Biochemist: The target is the response regulatory domain-containing protein from Marinovum, with this sequence: MKDSVEPSGLAHQDAAPVILVLERDPLIAEDIIGSLGAVCDCRVVHASQLEEFLAKLVEEAHVLAAFLEMRLSKVVESGLDQTLAQKGAGIVLTVGEDDQKQAQEKGWGMLVRPFSDQMIGEALRSVVRPEAGQVSIP

The starting nanobody is: DVQLVESGGGVVQPGGSLRLSCVASGYTSGFFGMGWYRQAPGKEREKVAHIILKIFPFYADSAKGRFTISRDESKNTVYLQMNSLRPEDTAAYYCRAVDASTAVSYWGQGTLVTVSS

Modelled complex:
Amino acid sequence: MKDSVEPSGLAHQDAAPVILVLERDPLIAEDIIGSLGAVCDCRVVHASQLEEFLAKLVEEAHVLAAFLEMRLSKVVESGLDQTLAQKGAGIVLTVGEDDQKQAQEKGWGMLVRPFSDQMIGEALRSVVRPEAGQVSIP
Amino acid sequence: DVQLVESGGGVVQPGGSLRLSCVASGYTSGFFGMGWYRQAPGKEREKVAHIILKIFPFYADSAKGRFTISRDESKNTVYLQMNSLRPEDTAAYYCRAVDASTAVSYWGQGTLVTVSS
Repeated sequence: MKDSVEPSGLAHQDAAPVILVLERDPLIAEDIIGSLGAVCDCRVVHASQLEEFLAKLVEEAHVLAAFLEMRLSKVVESGLDQTLAQKGAGIVLTVGEDDQKQAQEKGWGMLVRPFSDQMIGEALRSVVRPEAGQVSIP
Repeated sequence: DVQLVESGGGVVQPGGSLRLSCVASGYTSGFFGMGWYRQAPGKEREKVAHIILKIFPFYADSAKGRFTISRDESKNTVYLQMNSLRPEDTAAYYCRAVDASTAVSYWGQGTLVTVSS
């Protein structure tokens, strides 16, 4: 018997864009989530562990951006970048400062601690696609 | 139609090994993840191991250190190598695959593993 999850299929014009956050440290996660709330009217979906993050990712049809505590080489090796691109998501890395040039060449953002609201807003704006521009970013 | 076909089950003595295979066919969009669940008589079905995307394996505590999951993307096949088997591992083992586009889960019909003296 085939298990079926009935996706709504209905596009809600009022639905906030989704931002995914993979971050192990709860204090850092709180800072990222708080800063995103200050700069974007978005639904933030956070996971502290990779398995949980991946389970939440597959359930989202469209993602505005993903903030990843993951090295660039692991993102590419796993194919996570391709999965996120298929969902419309921009990518911001929060670790691997040495990868900054490679990330920039791929059109990805990079955040170096300590993060500010301005830095997070700039990173989000740097990776948001034009078709997702319905979200007001101050 | 998506079909998952398990093989490799059987009867083995404690401490023995088995390798389960699950071959997927009939899909068009690829799988986000594939893995194994098991159900012993009188118990609920439980996760054993799954592999998500190309390289991320995850294991239940009962499987860590004894079982290894791997995936051959070219053959749409997932394997579970089970070593150091115990009587508590006796169960029907089911392959699960999650569609990358719809998040719908597909299940195989199961393969029996019996660990007994």

Structural biologist: All structures and binding outcomes here are computed predictions rather than measurements.

Biochemist: Numbering each chain sequentially, what does F32Y in the binder's CDR1 do?

Structural biologist: It ranks far worse than the starting design, our reference. F32 rests against the target's L54, L57 and V58, whereas the tyrosine mutant cannot be placed with confidence. Burying a hydroxyl among those hydrophobic side chains is probably costly.

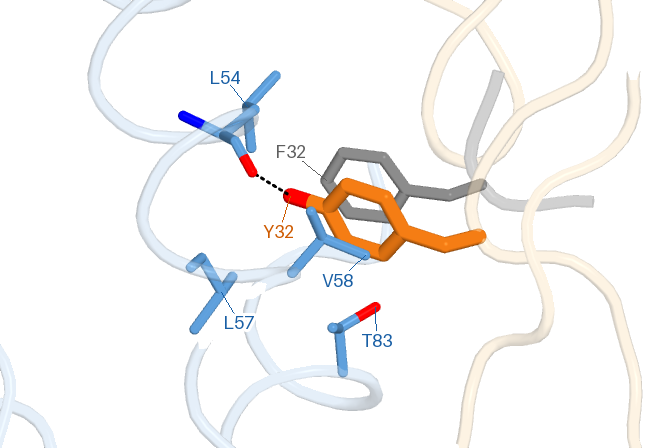
F32Y beside target L54, L57, V58 and T83, with the old side chain gray, the new one orange and target residues blue. Only one of the repeated predictions is pictured each time, with dashes for its possible hydrogen bonds; some don't hold up in repeat predictions, and the text doesn't count them.

Biochemist: What about S101R in CDR3?

Structural biologist: The ranking is about the same, so the reference stays. Neither serine nor arginine makes lasting contact with the target, so the added charge apparently has no partner.

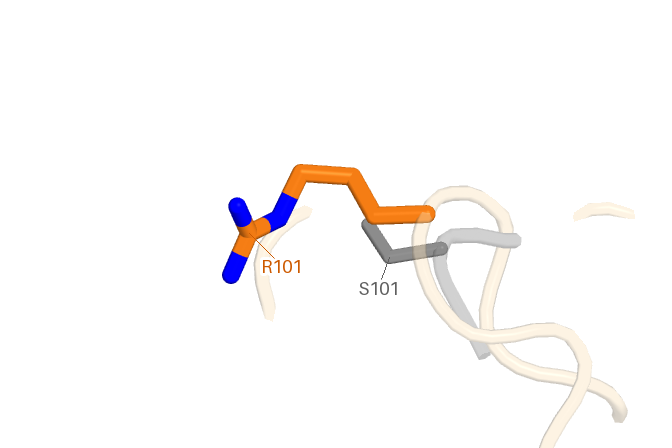
S101R, with no target residue near enough to draw.

Biochemist: And Y106F, also in CDR3?

Structural biologist: It ranks about level with the reference and is not kept. Neither ring engages the target consistently, which may be why the hydroxyl is dispensable.

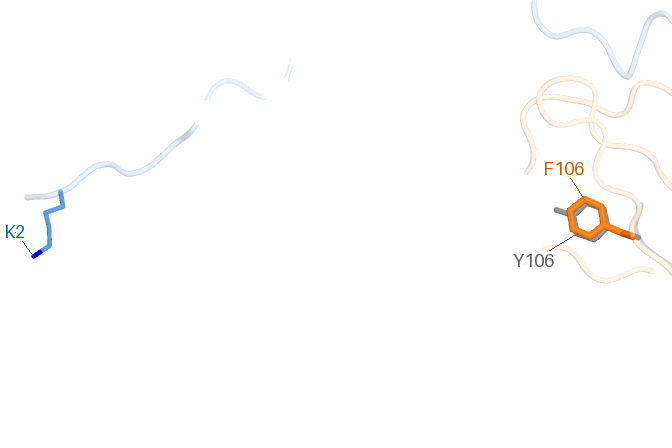
Y106F, shown with target K2.

Biochemist: How does P57T+V104E fare, in CDR2 and CDR3 respectively?

Structural biologist: This mutant ranks better and becomes the reference. Neither position holds a steady target contact before or after, though the binder's I55 now reaches target K74. With both replacements made together, we cannot yet credit either.

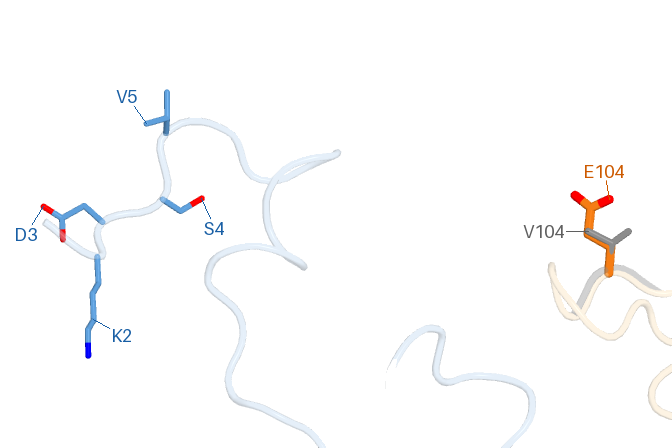
V104E, shown with target K2, D3, S4 and V5.

Biochemist: What happens with E104V, restoring the valine?

Structural biologist: It ranks better again and is the new reference. Position 104 still has no stable partner, and the contact between binder I55 and target K74 disappears. Only P57T now differs from the start, so it earns the credit. Replacing proline may relax the CDR2 backbone, but the contacts do not explain the gain.

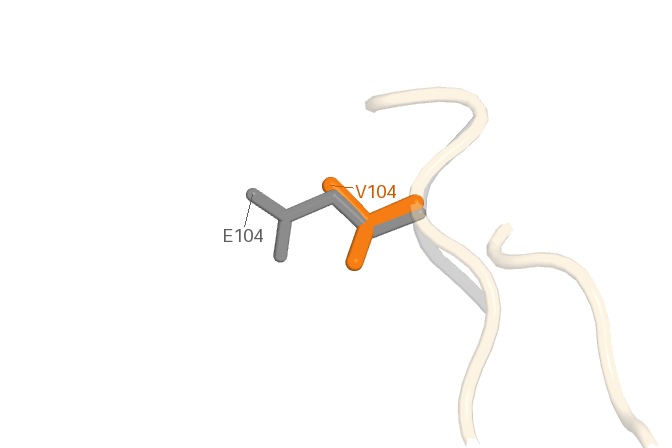
E104V, with no target residue within drawing range.

Biochemist: What does K54L do in CDR2?

Structural biologist: The mutant is expected to be a much weaker binder. Like lysine, leucine lies against target S78 and keeps the backbone-to-backbone hydrogen bond with it, so the contacts leave the drop unexplained. Lysine's charge might suit the nearby target E77, though no salt bridge is predicted.

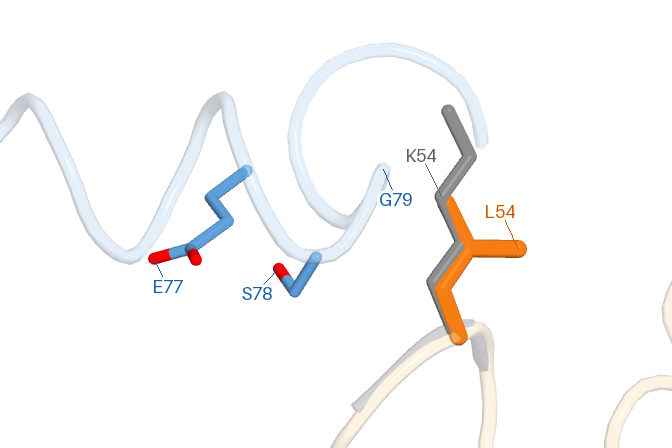
K54L beside target E77, S78 and G79.

Biochemist: And G33D in CDR1?

Structural biologist: It ranks better, so D33 joins T57 in the reference. Neither glycine nor aspartate touches the target persistently. Losing a flexible glycine might steady the neighbouring binder residue F32, but that is conjecture.

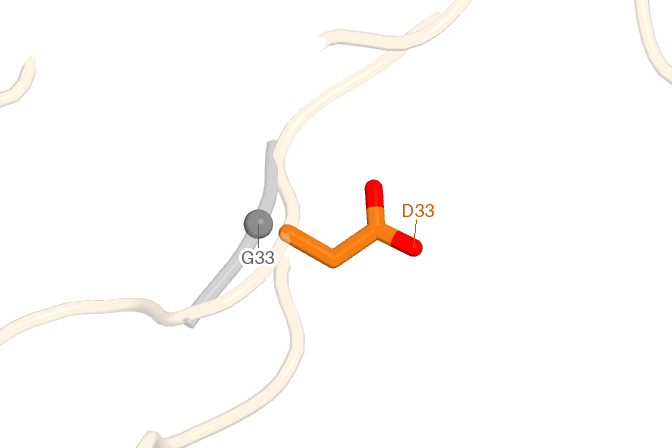
G33D, with no target residue close enough to show.

Biochemist: How does F58Y in CDR2 compare?

Structural biologist: It ranks far worse. F58 sits against target L50, E51 and L54, while tyrosine only grazes L50. The binder's I52 shifts from target L54 to L50 and E51, and its L53 picks up target L54. Binder F32 loses target L57, and the backbone bond to target S78 breaks. The hydroxyl seems to displace the ring and disturb the whole fit.

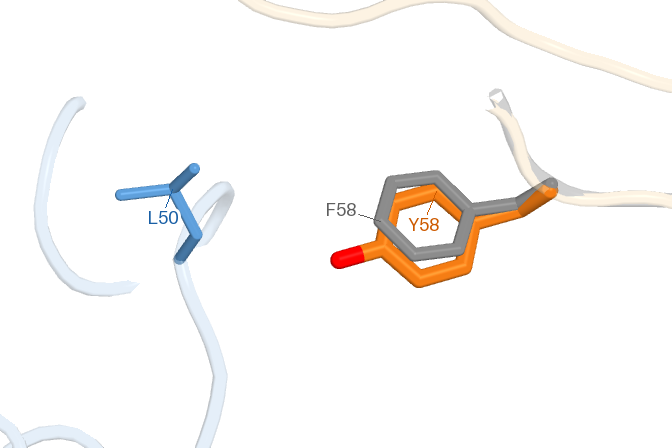
F58Y near target L50, with the old binder superimposed on the new pose.

Biochemist: What about H50R+A100W, in CDR2 and CDR3?

Structural biologist: The pair ranks far below the reference. H50 lies against target E51 and hydrogen-bonds to it, and A100 just brushes target V58 and K87. The mutant has no reliable pose. Arginine could in principle pair with glutamate, but either larger side chain might crowd the interface, and we cannot separate their effects.

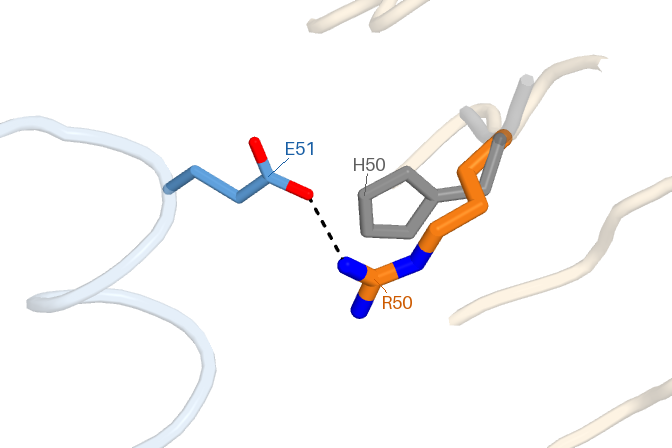
H50R beside target E51.

Biochemist: What does F32A give?

Structural biologist: It is expected to be a far weaker binder, and no dependable pose emerges. A methyl group presumably cannot cover target L54, L57 and V58 as the ring does. Together with F32Y, this suggests the patch needs bulk without a polar tip.

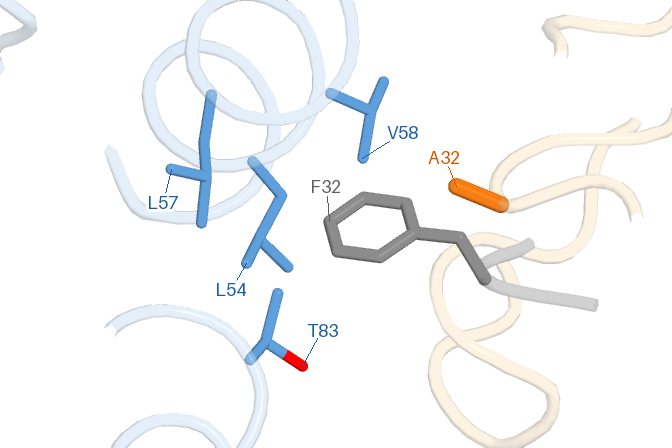
F32A beside target L54, L57, V58 and T83.

Biochemist: And H50Y+L53F, both in CDR2?

Structural biologist: That mutant ranks far worse. In the reference, H50 bonds to target E51 and L53 leans on target L80. With the larger rings, the binder's placement becomes uncertain. Crowding or a lost hydrogen bond is plausible, but neither replacement can be blamed alone.

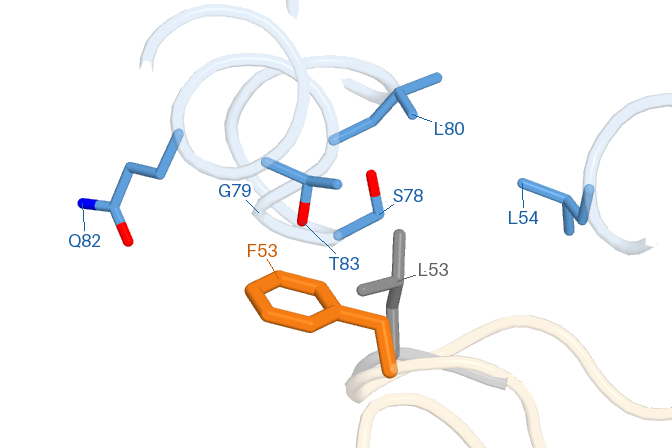
L53F, overlaid on the earlier design's pose, with target L54, S78, G79, L80, Q82 and T83.

Biochemist: How does F58N turn out?

Structural biologist: It also ranks far worse. Asparagine keeps none of the ring's contacts with target L50, E51 and L54. The binder's F32 trades target L57 and V58 for A55, its I52 gains target L50 and E51, and its H50 stops packing against E51. As with tyrosine, adding polarity here seems to unseat the binder.

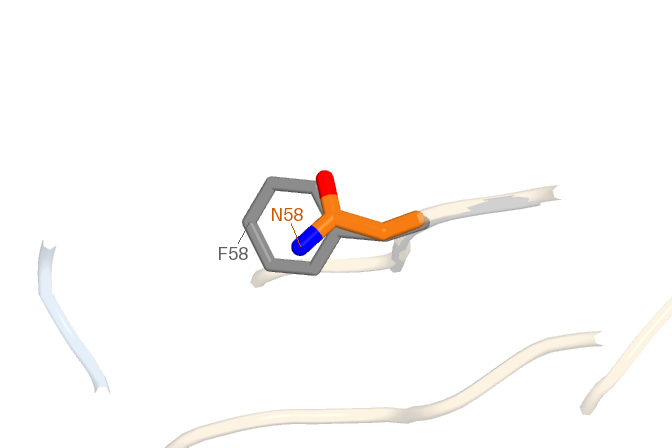
F58N, with the old binder superimposed on the new pose and no target residue near enough to draw.

Biochemist: What about I55Q in CDR2?

Structural biologist: It ranks worse. Glutamine touches target E77 and S78 just as isoleucine does, so the contacts give no clear reason. Perhaps the branched, nonpolar side chain fits more snugly despite these polar neighbours.

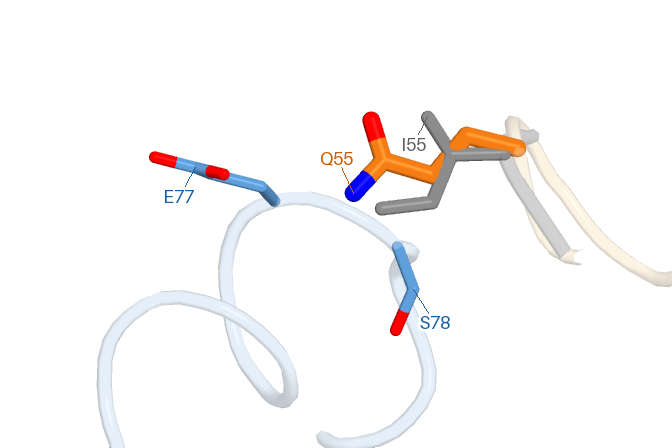
I55Q beside target E77 and S78, with the old binder superimposed on the new pose.

Biochemist: And F56Y, next along the loop?

Structural biologist: A much weaker binder is expected. F56 nestles among target L50, L54, M70, K74 and S78. Tyrosine gains a hydrogen bond to S78 but loses M70 and K74, and the backbone bond from binder K54 to S78 goes too. The new bond apparently cannot make up for the poorer fit.

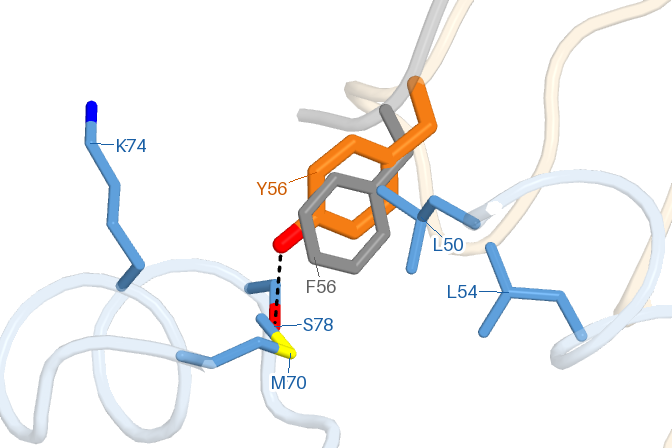
F56Y among target L50, L54, M70, K74 and S78.

Biochemist: What does F56L do?

Structural biologist: It ranks far worse, with no trustworthy pose. Leucine is hydrophobic but smaller and not flat, so it probably fills the pocket around target L50, L54 and M70 poorly. Both replacements here point to a need for phenylalanine's particular shape.

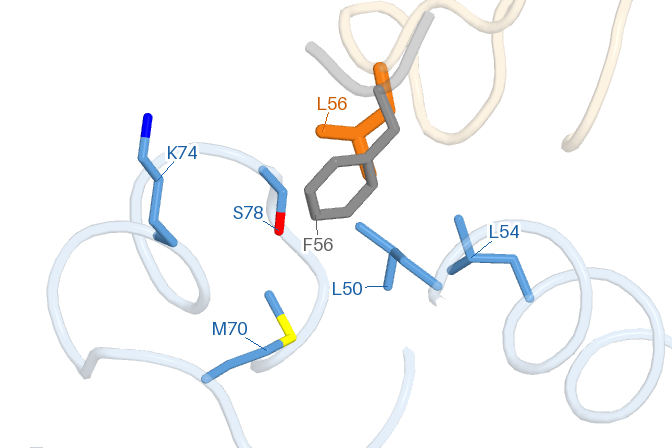
F56L among target L50, L54, M70, K74 and S78.

Biochemist: How about I52F in CDR2?

Structural biologist: It ranks worse. The ring keeps isoleucine's contact with target L54 and adds A55, while binder V98 reaches target V58. However, the backbone bond between binder K54 and target S78 is lost, suggesting that the extra bulk pushes the loop out of position.

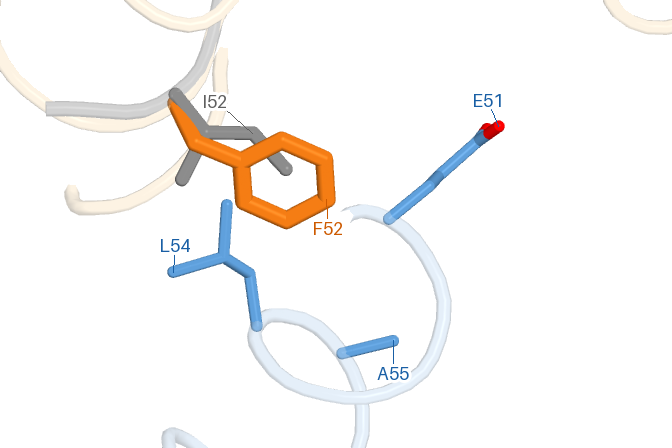
I52F beside target E51, L54 and A55.

Biochemist: Which design comes out best overall?

Structural biologist: The one carrying G33D+P57T, which ranks far better than the start and has a confidently predicted interface. Its sequence is: DVQLVESGGGVVQPGGSLRLSCVASGYTSGFFDMGWYRQAPGKEREKVAHIILKIFTFYADSAKGRFTISRDESKNTVYLQMNSLRPEDTAAYYCRAVDASTAVSYWGQGTLVTVSS

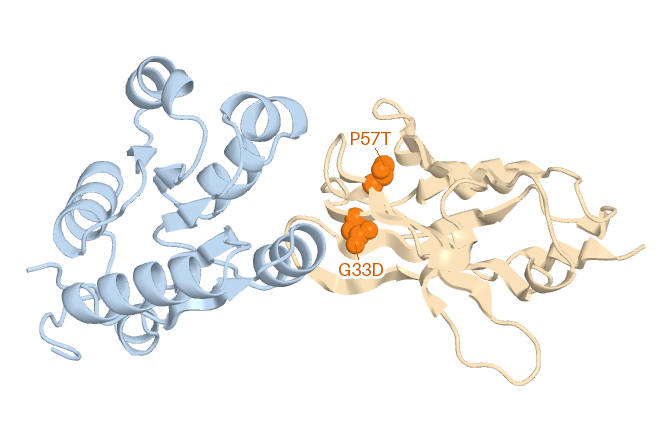
The final complex, with the target pale blue, the binder pale orange and the side chains changed from the start as orange spheres.

Biochemist: So what does this target want from a binder?

Structural biologist: The predictions favor phenylalanine at binder positions 32, 56 and 58, covering a largely helical, hydrophobic surface centred on target L54 and including L50, L57, V58 and M70. At each position, both tyrosine and a smaller residue rank far worse.

Around that core, they favor isoleucine at binder positions 52 and 55, and lysine at 54, whose backbone bonds to target S78. Binder K47, in the framework, forms a salt bridge with target E51, and H50 hydrogen-bonds to the same glutamate. Binder L53 meets target L80, and A103 meets target V58 and E59. These are sensible to keep, although none is replaced on its own.

The gains come from binder D33 and T57, which adjoin the key rings without steadily touching the target. The predictions argue against glutamate at binder position 104, against extra bulk at 52, and against trading the fit of those rings for a new hydrogen bond.